The starting design is a 64-residue minibinder with five strands and a helix, set against ERI1 exoribonuclease family member 2. All structures and binding effects here come from computation, not experiment.

Target sequence: MATKRLARQLGLIRRKSIAPANGNLGRSKSKQLFDYLIVIDFESTCWNDGKHHHSQEIIEFPAVLLNTSTGQIDSEFQAYVQPQEHPILSEFCMELTGIKQAQVDEGVPLKICLSQFCKWIHKIQQQKNIIFATGISEPSASEVKLCAFVTWSAFL

Starting binder: DEPGRYTVRVIRLNLDTNEVDVYTKEAEIDDEMLREISSAEGDVYFDLFLDDDNNLIFIIFTRL

Here is the predicted structure of the unmutated complex.
Amino acid sequence: MATKRLARQLGLIRRKSIAPANGNLGRSKSKQLFDYLIVIDFESTCWNDGKHHHSQEIIEFPAVLLNTSTGQIDSEFQAYVQPQEHPILSEFCMELTGIKQAQVDEGVPLKICLSQFCKWIHKIQQQKNIIFATGISEPSASEVKLCAFVTWSAFL
Amino acid sequence: DEPGRYTVRVIRLNLDTNEVDVYTKEAEIDDEMLREISSAEGDVYFDLFLDDDNNLIFIIFTRL
């Protein structure tokens, strides 16, 4: 709810598409619309001084491919990311996240991490015949699997 | 932590071209948004969605 107001402030528009061809058929009698979820739960730099004068930067980018029918994780992506503005982690951050300085030092730049993530997405799309919330208007490809992206906080 | 103006980070990843755009903007964060932030694990809040151009969008809230 609040995220729609924030996205709108930023001039960003969420895709509204729903699979209209499956209106009555519904993929199952359950409320589950998606065969898979890509669940993302990254970690960022942080400080415990109550004053956040610094931009938080991603330092770990894990994602899982969750099979909604089985509840199992069918694939995982993970990368450590080297922060640029604050390359030395605070002790608080290391204790909270469990991420060590050496891991971020050997991490990749954020844009490289995102490119690797995109490659992982393409790989699982091919392996699982996944589409993202479009083109399920026909069940002619009975193996087509619908997938959505979610954040860990929204999943909880 | 109080309502006001905060910095957010936006990542736009085009899933067709692999183009990546990362930028920051200021946003007004109200009490409802702050409640969502305080319930999230750690000090990071984000939103995640696709747009009509097949961009995966991350909006990352910069913690106070």

The binder's fourth and fifth strands lay nonpolar side chains against target I40, F42, F61, F132 and F149. Its first two strands meet the target helix around L114, while its own helix rests beside target A2, R5 and L6. Below, edited residues always belong to the binder, and the residues they touch belong to the target.

## Mutant 1

In E32→R/M33→G/E36→D/L50→K, three edits fall on helix residues touching target A2, with E32 also pairing with R5. Strand residue L50 lies against R15, F132 and F149. Introducing these edits sharply decreases predicted affinity, and no reliable binding mode emerges. Charge reversal, a helix-loosening glycine and a lysine among aromatic rings could each contribute.

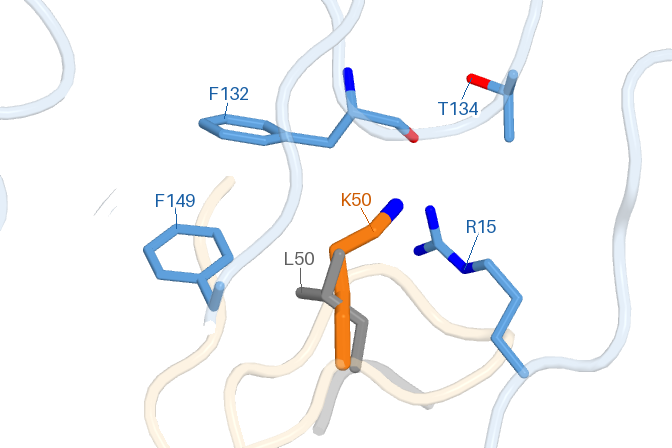
L50→K overlaid on the earlier pose near target R15, F132 and F149, with the old side chain gray, the new orange and target residues blue. These views use one predicted model apiece and draw its polar contacts as dashes; the text counts only contacts that most of the models share.

## Mutant 2

L15→S/K25→I/D47→S/I60→F alters a loop leucine on target F132 and F149, plus strand contacts with L10 (K25), R14 (D47), and F42 and I58 (I60). The mutant is predicted to be strongly detrimental. Its placement is uncertain, perhaps because the serines give up nonpolar packing and a salt bridge.

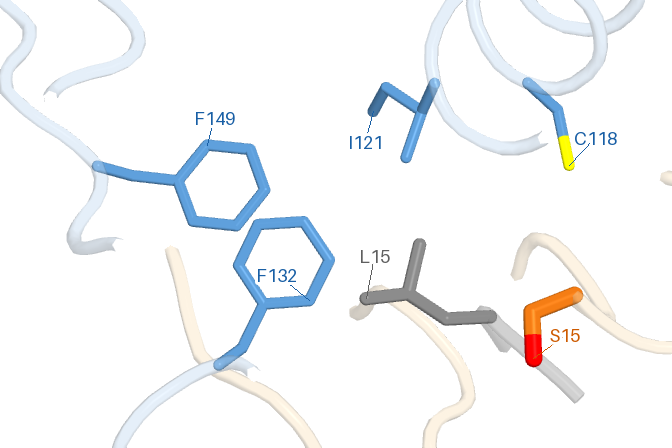
L15→S beside target C118, I121, F132 and F149.

## Mutant 3

E36→A/D47→H/L50→M/L64→V changes the contacts of E36 with target A2, D47 with R14 and L50 with F132 and F149, along with the peripheral last residue. This mutant is modelled as a much weaker binder than the baseline, without a dependable pose. Methionine stays nonpolar, so its shape or the removal of D47's charge may matter.

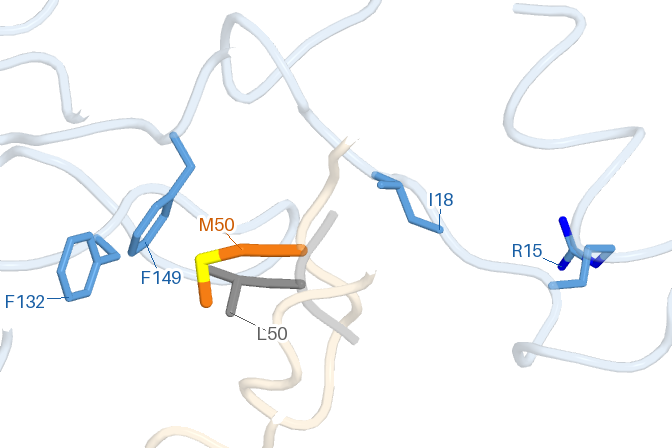
L50→M beside target R15, F132 and F149.

## Mutant 4

I11→A/D47→F/L50→F/L64→K revisits three of those positions and shortens I11, which rests on target L114. The edits greatly reduce predicted affinity and leave the complex unresolved. Alanine may leave a gap, and two added rings may crowd the fourth strand.

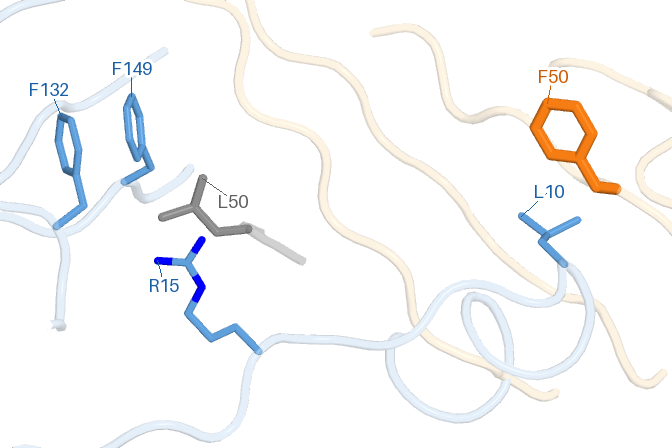
L50→F overlaid on the earlier pose near target R15, F132 and F149.

## Mutant 5

In L48→K/N54→R/L56→N/R63→Q, both strand leucines touch target F149, and L48 also meets I40 and T151. N54 hydrogen-bonds to R15, and R63 grazes H52 and Q56. The computed effect is severely detrimental, with no trustworthy pose. Burying lysine and asparagine in place of leucines probably strips them of water without compensation.

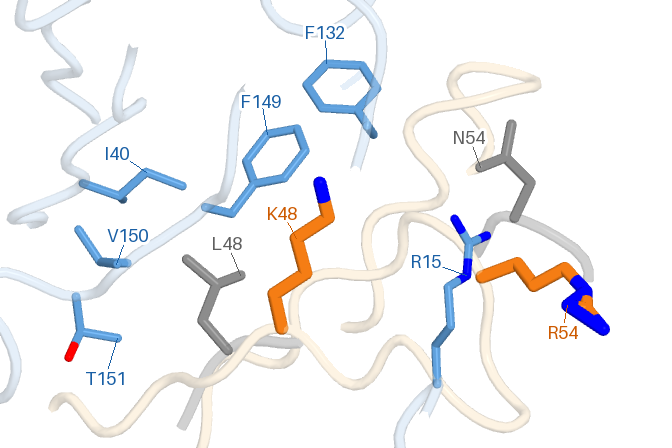
L48→K/N54→R overlaid on the earlier pose near target R15, I40, F149 and T151.

## Mutant 6

V20→I/I60→L/F61→L/T62→R changes V20, on target K111 and L114, and three fifth-strand residues: I60 meets F42 and I58, while F61 and T62 skim Q56. This mutant is a stronger predicted binder and becomes the baseline.

I20 keeps the same partners, and L61 remains marginal. L60 contacts target F42 and Q56, with a backbone hydrogen bond to the latter, and R62 bonds to the backbone of H54. The binder shifts, losing salt bridges to target R5, but the new hydrogen bonds plausibly outweigh that loss.

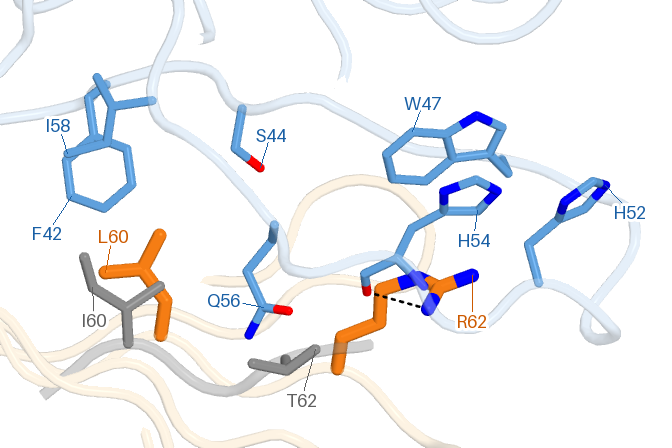
I60→L/T62→R beside target F42, H54, Q56 and I58.

## Mutant 7

L13→V/I20→V/L50→K/L60→K shortens two residues facing the target helix from K111 to C118, and replaces leucines on F132 (L50) and F42 (L60). Introducing these edits lowers predicted affinity steeply, and no convincing pose remains. Looser packing and charges on aromatic surfaces are likely causes.

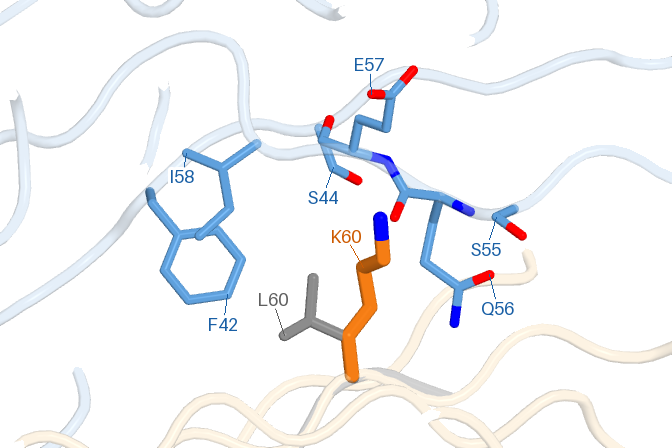
L60→K overlaid on the earlier pose near target F42, Q56 and I58.

## Mutant 8

R9→I/E26→T/F46→L/L48→S combines two strand positions making little or no contact with F46, on target F42 and T151, and L48, on I40, F149 and T151. The prediction is highly unfavorable, and the binder cannot be placed reliably. Serine at 48 may empty a central hydrophobic site, though its effect is not isolated.

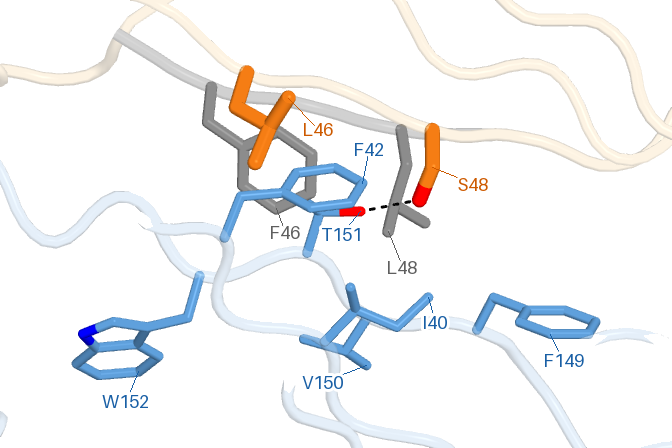
F46→L/L48→S beside target I40, F42, F149 and T151.

## Mutant 9

E2→L/P3→S/F46→T/L64→I again replaces the ring on target F42 and T151, along with three residues near the chain ends that lack steady contacts. The mutant is expected to bind more strongly and becomes the baseline. T46 still touches F42, and binder L60 gains contact with target I58. Threonine's preference for strands may help, but the contacts do not clearly explain the gain.

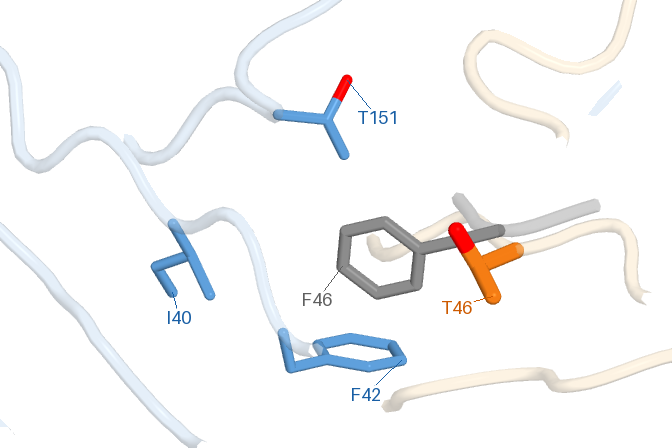
F46→T beside target I40, F42 and T151.

## Mutant 10

In Y23→W/E36→F/I37→M/S38→L, Y23 only brushes target L12, E36 pairs with R5, and loop residues I37 and S38 respectively touch L6 and hydrogen-bond to T151 and S153. The edits decrease predicted affinity. The pose moves, and of the four only L38 keeps even faint contact, suggesting that nonpolar bulk cannot replace these polar interactions.

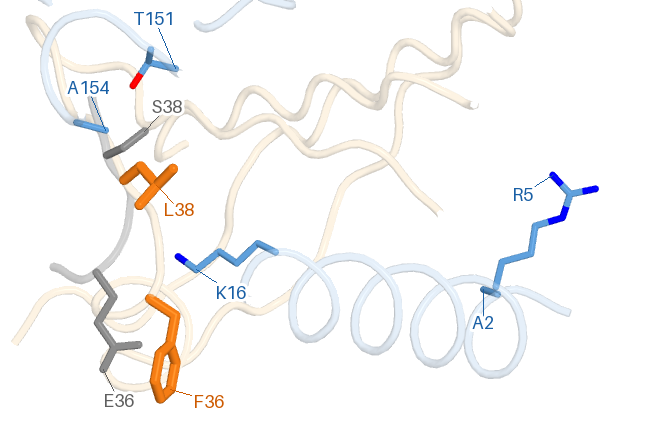
E36→F/S38→L beside target A2, R5 and T151.

## Mutant 11

K25→V/D43→K replaces two side chains that hydrogen-bond to target backbone, strand residue K25 at L10 and loop residue D43 at W47. The pair is computed to be detrimental. V25 hardly reaches L10, and K43 has no steady partner. The shifted binder gains salt bridges elsewhere, apparently too little to compensate.

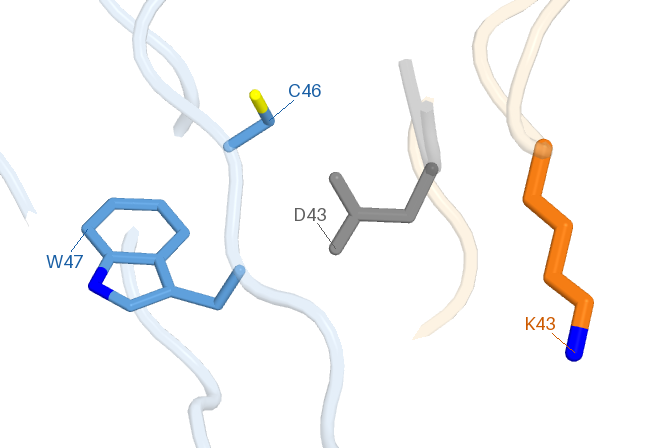
D43→K beside target C46 and W47.

## Mutant 12

L60→I/R62→T restores two starting residues. In the baseline, L60 touches target F42, Q56 and I58, while R62 lies against W47 and H54 and pairs with D49. The reverted design is a weaker predicted binder. I60 retains F42 and I58 but loses the backbone bond to Q56, and T62 trades arginine's partners for Q56. This supports a role for the pair in mutant 6's gain, without separating the two.

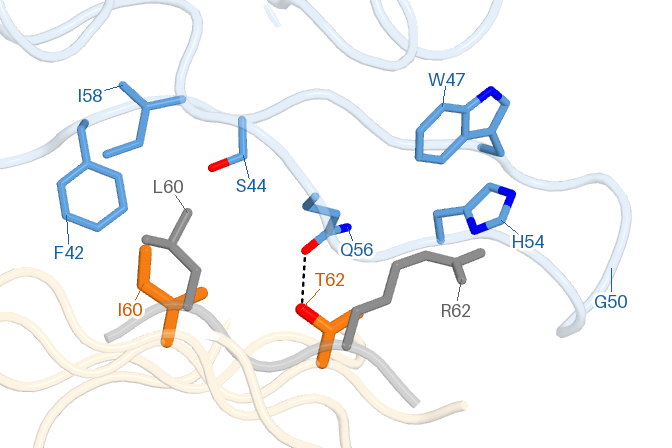
L60→I/R62→T beside target F42, W47, H54 and Q56.

## Mutant 13

D43→A/I64→V trims the aspartate on target C46 and W47 and a terminal residue with no steady contact. Introducing them greatly decreases predicted affinity. Neither new residue holds the target, and backbone bonds to target Q9 and Q56 disappear. Losing D43 is the likelier cause, since it alone had partners.

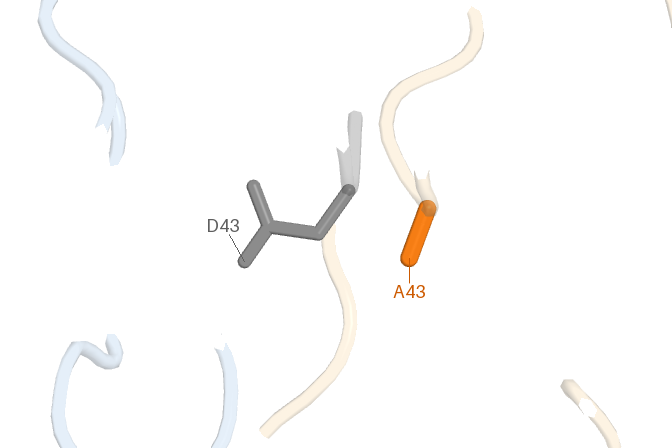
D43→A, with the old binder overlaid on the new pose and no target residue near enough to draw.

## Mutant 14

R9→V/I20→K/M33→E/I64→V alters R9, now paired with target E85, I20 on K111 and L114, M33 on R5, L6 and Q9, and the free terminus. The modelled effect is strongly detrimental, leaving no credible pose. Removing a salt bridge and putting charges at two packing sites, one beside target K111, may all hurt.

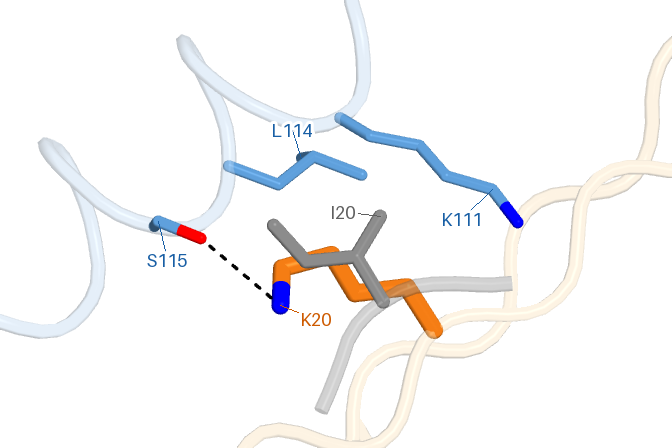
I20→K beside target K111, L114 and S115.

## Mutant 15

N18→E/E41→R changes second-strand N18, on target C118, and third-strand E41, which touches L96 and lies near E43. The mutant is a stronger predicted binder and is carried forward. E18 adds contact with target H122, while R41 forms a salt bridge with E43 and bonds to the backbone of L96. Turning repulsion into attraction probably helps, although E18 may share the credit.

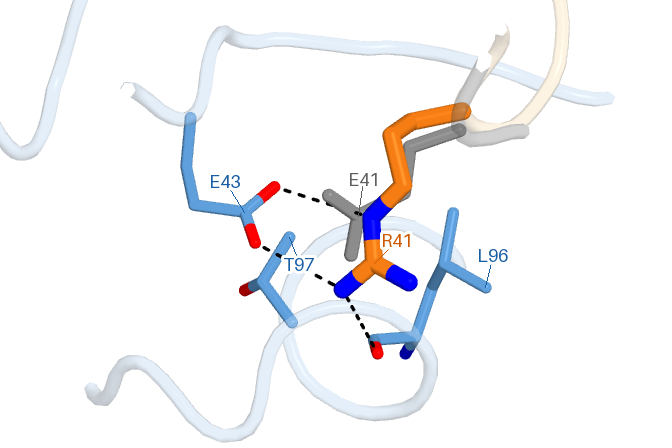
E41→R beside target E43, L96 and T97.

## Mutant 16

In T7→L/L56→S/I59→L/I64→T, the backbone of T7 bonds to target Q56, fifth-strand L56 covers F117 and F149, I59 meets L12, and I64 grazes H52. These edits reduce predicted affinity. L7 keeps the bond, L59 moves to target L6, T64 is free, and S56 scarcely reaches F149. Uncovering the aromatic rings is a plausible cost.

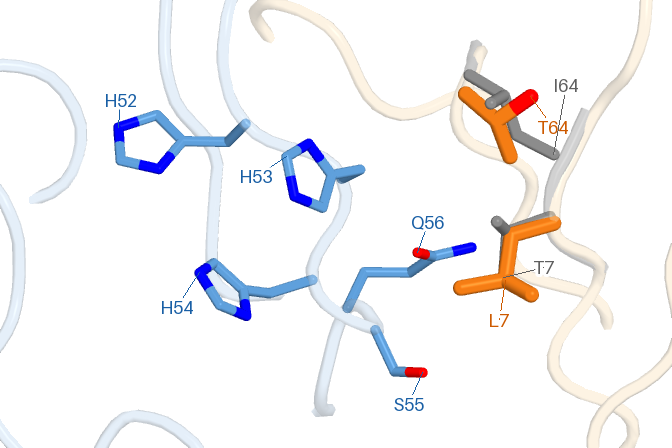
T7→L/I64→T beside target H52, H54 and Q56.

## What the target wants

The best design is mutant 15, which includes the edits of mutants 6 and 9 and is predicted to bind far better than the start, with a confidently modelled interface.

Final binder: DLSGRYTVRVIRLNLDTEEIDVYTKEAEIDDEMLREISSARGDVYTDLFLDDDNNLIFILLRRI

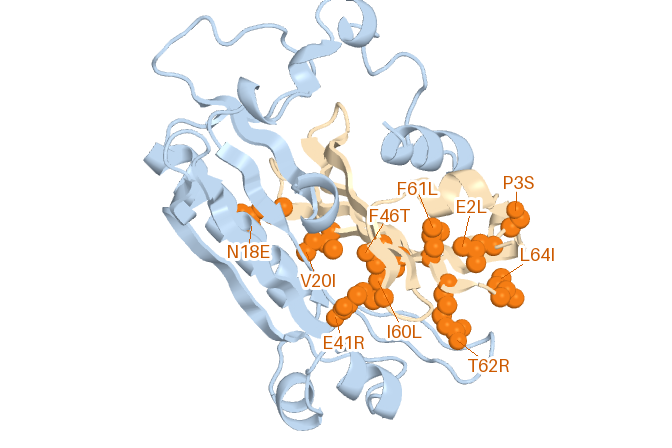
The final complex, with the target pale blue, the binder pale orange and side chains that differ from the start as orange spheres.

The predictions favor a nonpolar center: binder L15, L48, L50, L56 and F58 over the target surface formed by I40, F61, F132 and F149, with binder L13 and I20 along the target helix from K111 to C118. Beside target F42, they favor leucine at binder position 60, and threonine suffices at 46.

Around that center, they favor matched polar groups: binder R41 by target E43, D43 and R62 by target W47, R9 by target E85, E36 by target R5, and S38 by target T151.

They disfavor charged or small polar residues in the nonpolar center, and the removal of polar anchors at its rim, especially binder D43. Every mutant replacing binder L48 or L50 is predicted to bind far more weakly, but because edits always come in groups, each single-position preference remains an inference.